The target is a PEP-utilising enzyme mobile domain-containing protein from Myxococcota: MSDTDKAPLARGQGASPGQATGKMVFSPDEVVRLAAEGESVIFVRIETDSEDMPALRVAAGIVTTRGGLTSDAAIVARSLGKPCIAGCSSLVVSYADETLSVRGGVTLKKHHVLSIDGSRGLIFAD

The starting binder is an antibody Fv: VH: EVQLQQSGPELEKPGASVKISCKASGYTFTSSVMNWVKQSNGKSLEWIGNIVISFDFISYNQKFKGRATLTVDKSSSTAYMQLKSLTSEDSAVYYCARIGDHPLGFAYWGQGTTLTVSS VL: DIQMTQSPASLSASVGETVTITCRASKNVDSFLAWYQQKQGKSPQLLVYNANNLAEGVPSRFSGSGSGTQFSLKINSLQPEDFGSYYCQHLVQVPYTFGGGTKLEIK

Here is the predicted structure of the unmutated complex.
């Protein structure tokens, strides 16, 4: 029986355990809106600040390209019991284009479905 | 140099409230997470809760929820832990403690505040 | 809540001996495990973070190991200043529970 043999899009630090699958979204307001509509959302940021709290509360999972296990996003994620990957330095976020790019690789537009494993620090694109 | 200076010893009666302060210096107060810990009988350590100060995000150990209140005064770089409806079981040493910048652990501790609750 | 079972509760040893203290978590805590030393009358001090990293200024005779649910703190060649109490703590999720402690006394 085959396990997960899919290659990850990227790796980071596993900052809060668990698995989540959802549309990647960069705007905190859009995270809140889509979650209110019953959608599963992966909130993706370079780093977070206090204005992101409403999104952090409702996202199914959280990914940051900077920071580590002691970042505010990581600590909040652990307190809320939400999967979180931090410090995904191979990923590049463009807020202007609403894209996530792998350095030297693919570019994904917002709403592309991601799966994350917060224990192993693995990100998969569907 | 990071320092956490706590308020002095408290003597209270059952049913009263107490508010313990923790003044921080040597770092940017709002960029950190302040934790509170109870030590009973010089032995048992219990996590009470914390506040992610920049986010105003507070988490409580369920054991203390409803009796403990964590607040901060950003202008004085001071964290507070209030405990109400005191009983003799609340007699303990209370610490404030800060998560380290890199280490995931409580890298900095206050000196402790002794609370005695006696009838 | 994740319970942390620490053993032994007390331990007597002589200067120069090597001792090991263990900590078991009731659920997987990955490597989010810290060790503290508390000398009598003082605040706890961070010794080990993320299971196996020494905090700043901690002598190399201390080492942490383990992941998941089983963790150990080893102290090689005990020195007089090593006697006191030791605690583990997980930080994987709230509440951040501590082990019951190990009192290390001089024989």
């Amino acid at each position: 029986m085959s396990d997960t043999d899919k290659a990850p899009l990227a790796r980071g630090q596993g900052a809060s355990p668990g698995q989540a699958t959802g549309k990647m979204v960069f705007s905190p307001d859009e995270v809140v809106r889509l979650a209110a509509e019953g959608e599963s959302v992966i909130f993706v940021r370079i780093e977070t600040d206090s204005e992101d709290m409403p999104a952090l509360r409702v996202a199914a999972g959280i990914v940051t390209t900077r920071g580590g296990l002691t970042s505010d996003a990581a600590i909040v994620a652990r307190s809320l019991g939400k999967p979180c990957i931090a410090g995904c330095s191979s990923l590049v976020v463009s807020y202007a284009d609403e894209t996530l790019s792998v350095r030297g690789g693919v570019t994904l537009k917002k709403h592309h479905v991601l799966s994350i494993d917060g224990s192993r620090g693995l990100i998969f694109a569907d | 140099e990071v320092q956490l200076q706590q308020s002095g010893p408290e003597l209270e009666k059952p049913g009263a409230s107490v508010k313990i302060s923790c003044k921080a210096s040597g770092y940017t107060f709002t960029s950190s997470v302040m934790n509170w810990v109870k030590q009973s009988n010089g032995k048992s350590l219990e996590w009470i809760g914390n506040i992610v100060i920049s986010f105003d995000f507070i988490s409580y150990n369920q054991k203390f929820k409803g009796r403990a209140t964590l607040t901060v005064d950003k202008s004085s770089s001071t964290a507070y832990m209030q405990l109400k409806s005191l009983t003799s079981e609340d007699s303990a040493v209370y610490y404030c403690a800060r998560i380290g910048d890199h280490p995931l652990g409580f890298a900095y501790w206050g000196q402790g505040t002794t609370l005695t609750v006696s009838s | 809540d994740i319970q942390m079972t620490q053993s032994p509760a007390s331990l007597s040893a002589s200067v120069g001996e090597t001792v090991t203290i263990t900590c078991r978590a009731s659920k997987n805590v990955d490597s989010f495990l810290a060790w503290y030393q508390q000398k009598q009358g003082k605040s706890p001090q961070l010794l080990v973070y993320n299971a196996n990293n020494l905090a700043e200024g901690v002598p190399s005779r201390f080492s942490g190991s383990g992941s998941g649910t089983q963790f150990s703190l080893k102290i090689n060649s005990l020195q007089p200043e090593d006697f006191g109490s030791y605690y583990c703590q997980h930080l994987v999720q709230v509440p951040y529970t501590f082990g019951g402690g190990t009192k290390l006394e001089i024989k």

The site combines helical residues (S50, M53, L56, R57, D72, I75, V76, R78, S79, L80), strand residues (G14, A15) and loop residues (P17, T48, D49, L69, T70, S119). Binder residues carry H: for the heavy chain or L: for the light chain, while target residues have no prefix. Numbering runs sequentially along each chain.

Every structure and outcome here is computed, not measured. Each step mutates the working design, the best so far, and is compared with it.

## Step 1: H:I99A

Which way does predicted affinity move with H:I99A? Sharply downward. In CDR-H3, isoleucine rests against T70, while alanine makes no lasting contact with the target. The methyl group is probably too short to cover the threonine, and isoleucine stays.

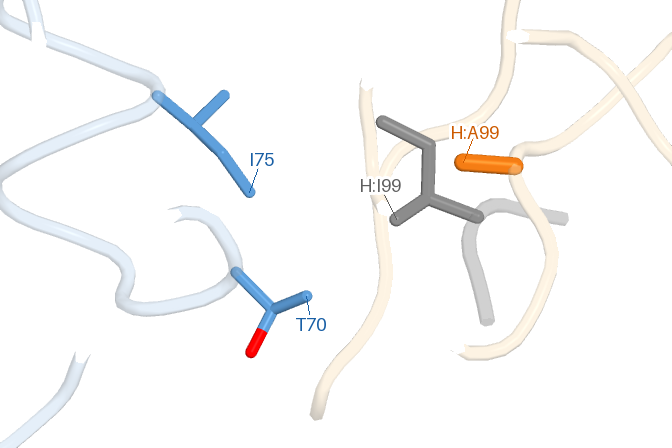
H:I99A near T70 and I75, with the old side chain in gray, the new one in orange and target residues in blue. Only one of the repeated predictions is pictured each time, with dashes for its possible hydrogen bonds; the description keeps to bonds found in a majority of the models.

## Step 2: H:F55M

Is H:F55M a predicted gain, loss or wash? A gain. This CDR-H2 phenylalanine lies against T48, D49, S50, M53, L56, D72 and V76. Methionine gives up L56 and V76 but keeps the rest. Its flexible chain may settle more comfortably into this partly polar patch, though the contacts alone do not explain the improvement. H:M55 joins the working design.

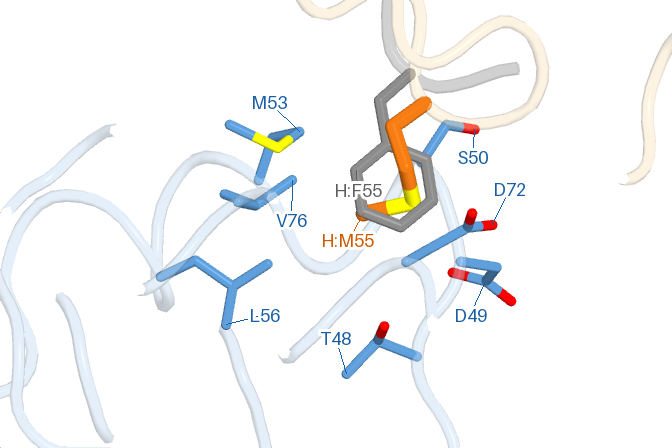
H:F55M among T48, D49, S50, M53, L56, D72 and V76.

## Step 3: L:L91V

True or false: with L:L91V, the binder is expected to bind less well than the working design. True. The backbone of this CDR-L3 leucine hydrogen-bonds to R78. Valine hardly reaches R78, and L:F32 also loses touch with L69. Leucine's shape may help position the surrounding loops, and it is kept.

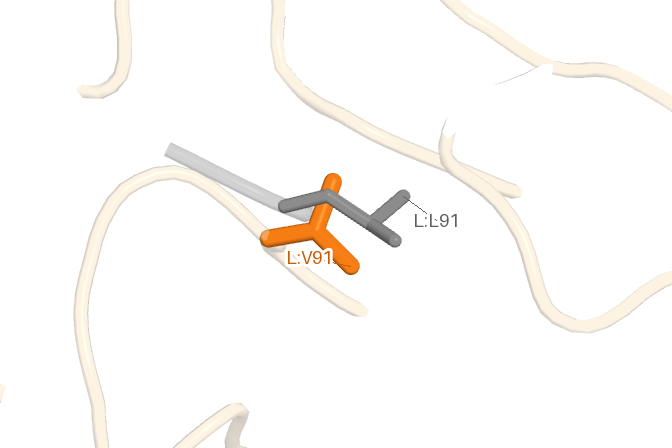
L:L91V, with no target residue close enough to draw.

## Step 4: L:V92Y

Does L:V92Y improve or worsen predicted binding? Neither; it looks neutral. Valine and tyrosine both lean on P17 from CDR-L3, while L:F32 loses its contact with A15 in the mutant. The larger ring finds no new partner, so valine remains.

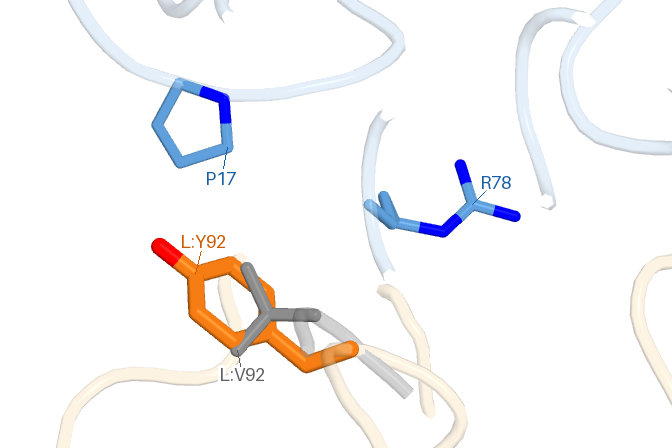
L:V92Y beside P17 and R78.

## Step 5: H:L104N

Would H:L104N be a gain or a loss for modelled binding? A large loss. Leucine in CDR-H3 sits against T70 and R78, and asparagine trades that packing for a hydrogen bond to R78.

The changes spread. H:D101 loses its backbone hydrogen bond to T70, H:V52 leaves D72, L:F32 shifts from A15 to P17, and H:P103 meets L69. Leucine's nonpolar bulk seems to seat the interface in a way the new bond cannot, and the mutation is dropped.

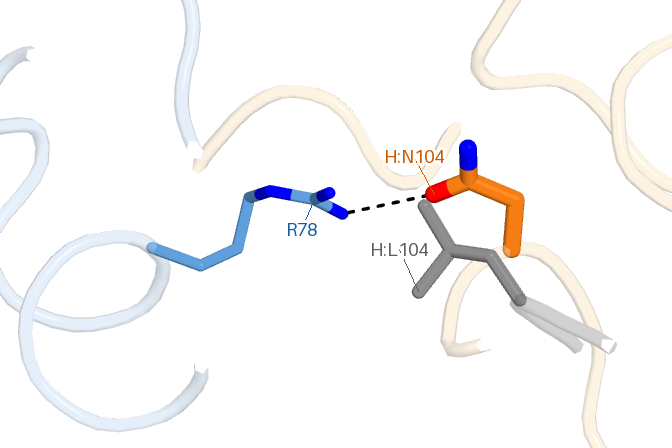
H:L104N beside R78, with the old binder laid onto the new pose.

## Step 6: H:M55H

Could you say whether H:M55H is predicted to favor binding? It is neutral. Histidine keeps methionine's contacts, regains V76, and hydrogen-bonds to T48 and the backbone of D49. Next door, H:S54 forms a backbone-to-backbone hydrogen bond with S50. These bonds may only repay the cost of taking polar groups out of water. Methionine stays.

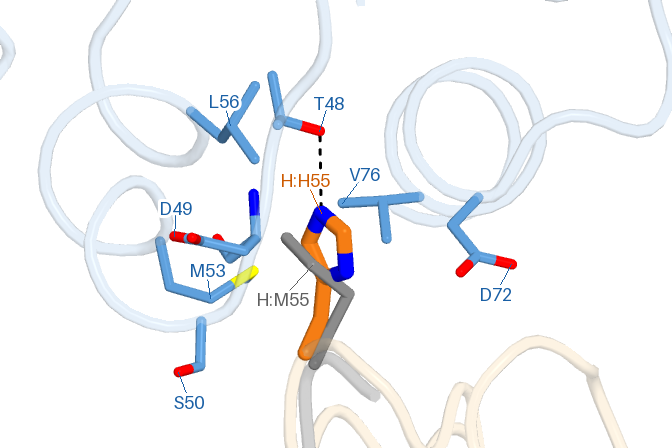
H:M55H among T48, D49, S50, M53, L56, D72 and V76.

## Step 7: H:G100Y

Where does H:G100Y send predicted affinity? Far downward. Glycine only grazes T70, and tyrosine holds no stable contact with the target, so lost contact explains little. CDR-H3 may need glycine's backbone freedom, or may lack room for a ring. Glycine is retained.

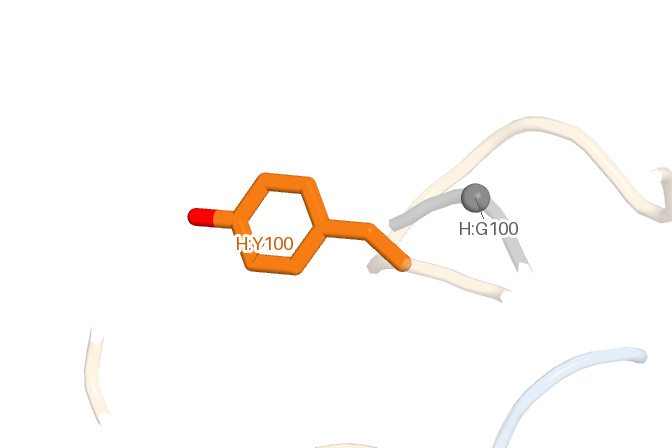
H:G100Y, with no target residue near enough to show.

## Step 8: H:F57S

A quick check on H:F57S: gain, loss or wash in the model? A loss. This CDR-H2 phenylalanine spans M53, R57, V76, S79 and L80, whereas serine reaches only M53. H:M55 picks up V76, but that apparently cannot replace a broad ring covering a largely hydrophobic helical surface. The working design keeps phenylalanine.

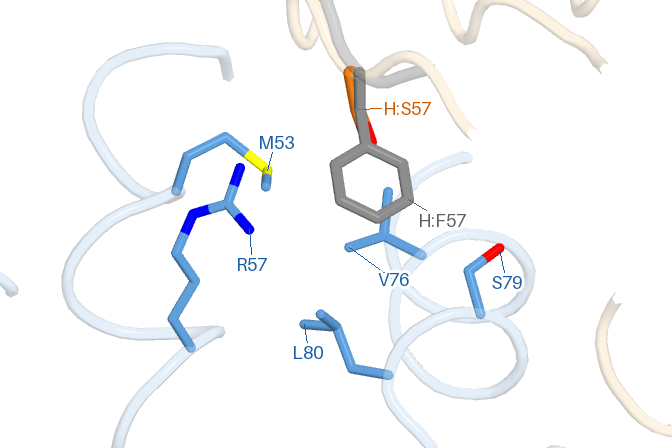
H:F57S facing M53, R57, V76, S79 and L80.

## Step 9: L:V92I

True or false: L:V92I weakens predicted binding. False; it comes out about the same. Isoleucine touches P17 just as valine does. Together with the tyrosine result, this suggests a tolerant position where extra size earns nothing. Valine stays.

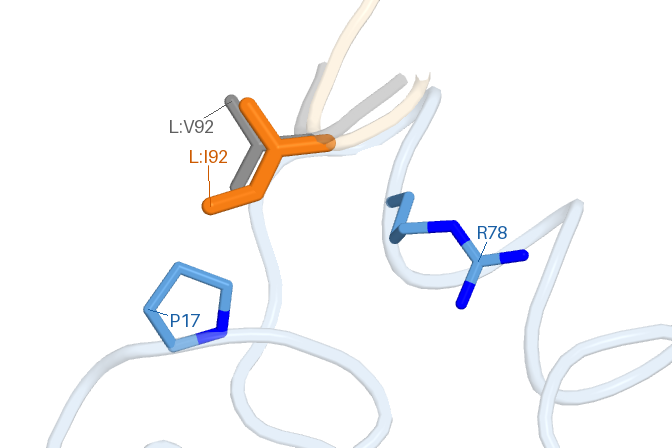
L:V92I beside P17 and R78.

## Step 10: H:S59A and H:L104K

Do H:S59A and H:L104K together improve or worsen predicted binding? They worsen it greatly. Beforehand, H:S59 in CDR-H2 hydrogen-bonds to S79, and H:L104 lies against T70 and R78. The mutant cannot be placed on the target with confidence, so its contacts are unknown.

Alanine removes a hydroxyl, and lysine would bring a positive charge near R78. Either could hurt, and this step cannot separate them. Neither is carried forward.

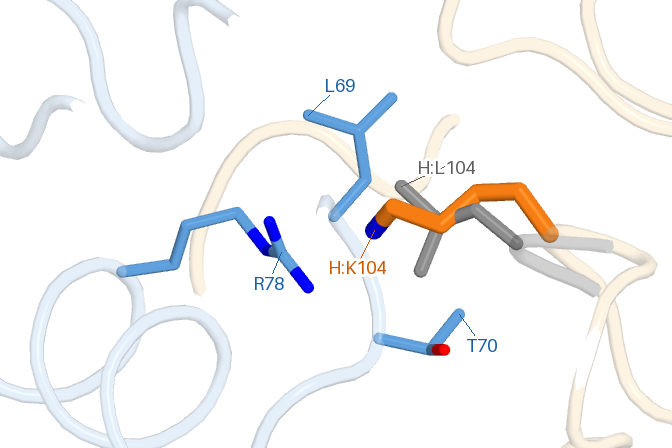
H:L104K with L69, T70 and R78.

## Step 11: L:L91F

Would L:L91F be a predicted gain or loss? A loss. Phenylalanine preserves the backbone hydrogen bond to R78, so the contacts do not account for the decline. With smaller valine and larger phenylalanine both faring worse, the likely requirement is leucine's particular size and shape. Leucine remains.

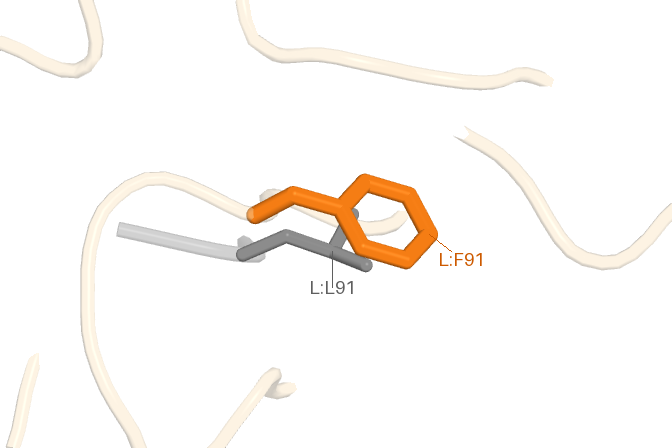
L:L91F, with no target residue within drawing range.

## Step 12: H:S54R

Is H:S54R a favorable change for computed binding? Yes, it is. Serine in CDR-H2 hydrogen-bonds to D72, while arginine both packs against that aspartate and forms a salt bridge with it. Pairing opposite charges, with added contact from the long side chain, plausibly explains the gain. H:R54 enters the working design.

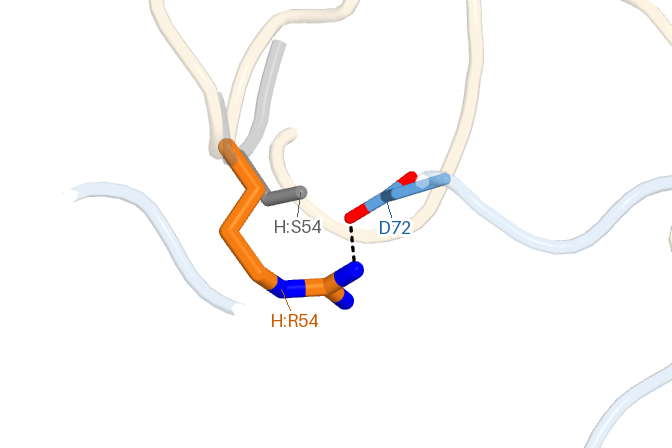
H:S54R beside D72.

## Step 13: H:H102D and L:Q93E

Which way does expected affinity move with H:H102D and L:Q93E? Upward. Before and after, the CDR-H3 residue only brushes T70 and the CDR-L3 residue only brushes R78, so direct contacts offer no explanation. Added negative charge might complement R78 from a distance, but neither mutation is tested alone and neither can take the credit. Both are carried forward.

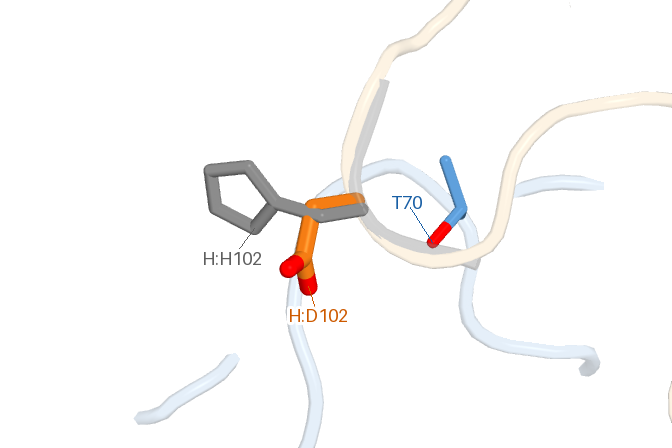
H:H102D near T70.

## Step 14: H:V33A

Is H:V33A a gain, loss or wash in the prediction? A wash. Valine in CDR-H1 rests on I75, which alanine scarcely reaches, while H:L104 gains contact with L69. That may compensate, or the I75 contact may simply contribute little. Valine is kept.

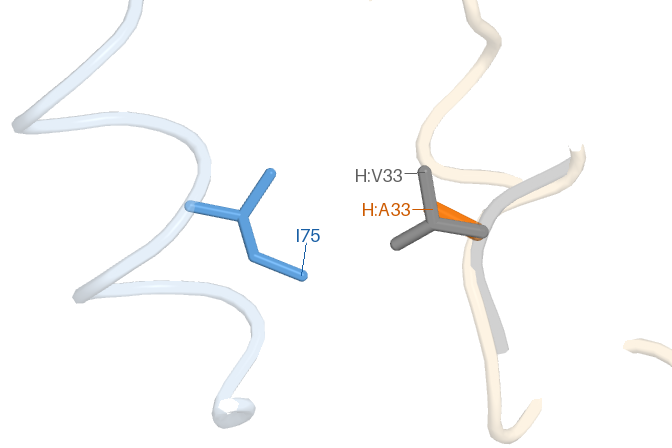
H:V33A beside I75.

## What the target wants

The best design carries H:S54R, H:F55M, H:H102D and L:Q93E. It is predicted to bind far better than the starting antibody, with a confidently modelled interface.

Its sequence is: VH: EVQLQQSGPELEKPGASVKISCKASGYTFTSSVMNWVKQSNGKSLEWIGNIVIRMDFISYNQKFKGRATLTVDKSSSTAYMQLKSLTSEDSAVYYCARIGDDPLGFAYWGQGTTLTVSS VL: DIQMTQSPASLSASVGETVTITCRASKNVDSFLAWYQQKQGKSPQLLVYNANNLAEGVPSRFSGSGSGTQFSLKINSLQPEDFGSYYCQHLVEVPYTFGGGTKLEIK

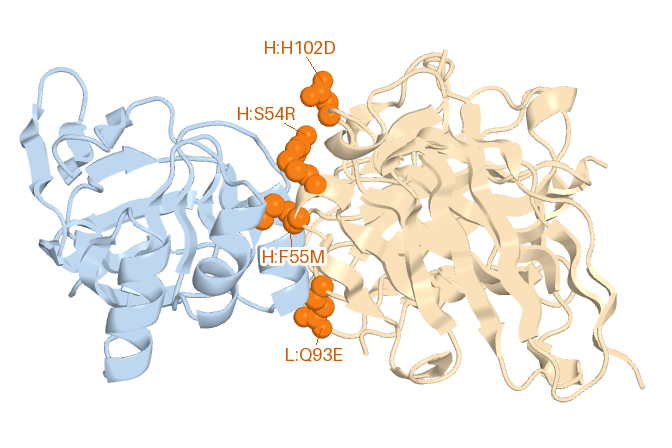
The whole final complex, with the target in pale blue, the binder in pale orange and side chains that differ from the start as orange spheres.

The predictions favor substantial nonpolar side chains around T70 and R78, supplied by H:I99 and H:L104, with glycine kept at H:100. Backbone hydrogen bonds run from H:D101 to T70 and from L:L91 to R78, and leucine does better at L:91 than valine or phenylalanine. L:F32 adds an aromatic ring against A15, L69 and R78.

On the helical surface, they favor a broad ring at H:57, a positive arginine at H:54 to pair with D72, and methionine at H:55, where histidine does about as well. The acidic pair H:D102 and L:E93 is favored together. L:92 and H:33 tolerate the changes tried without benefiting from them.

The predictions argue against shrinking H:I99 or H:F57, putting a bulky ring at H:100, or exchanging the packing of H:L104 for a polar side chain, even one that gains a hydrogen bond.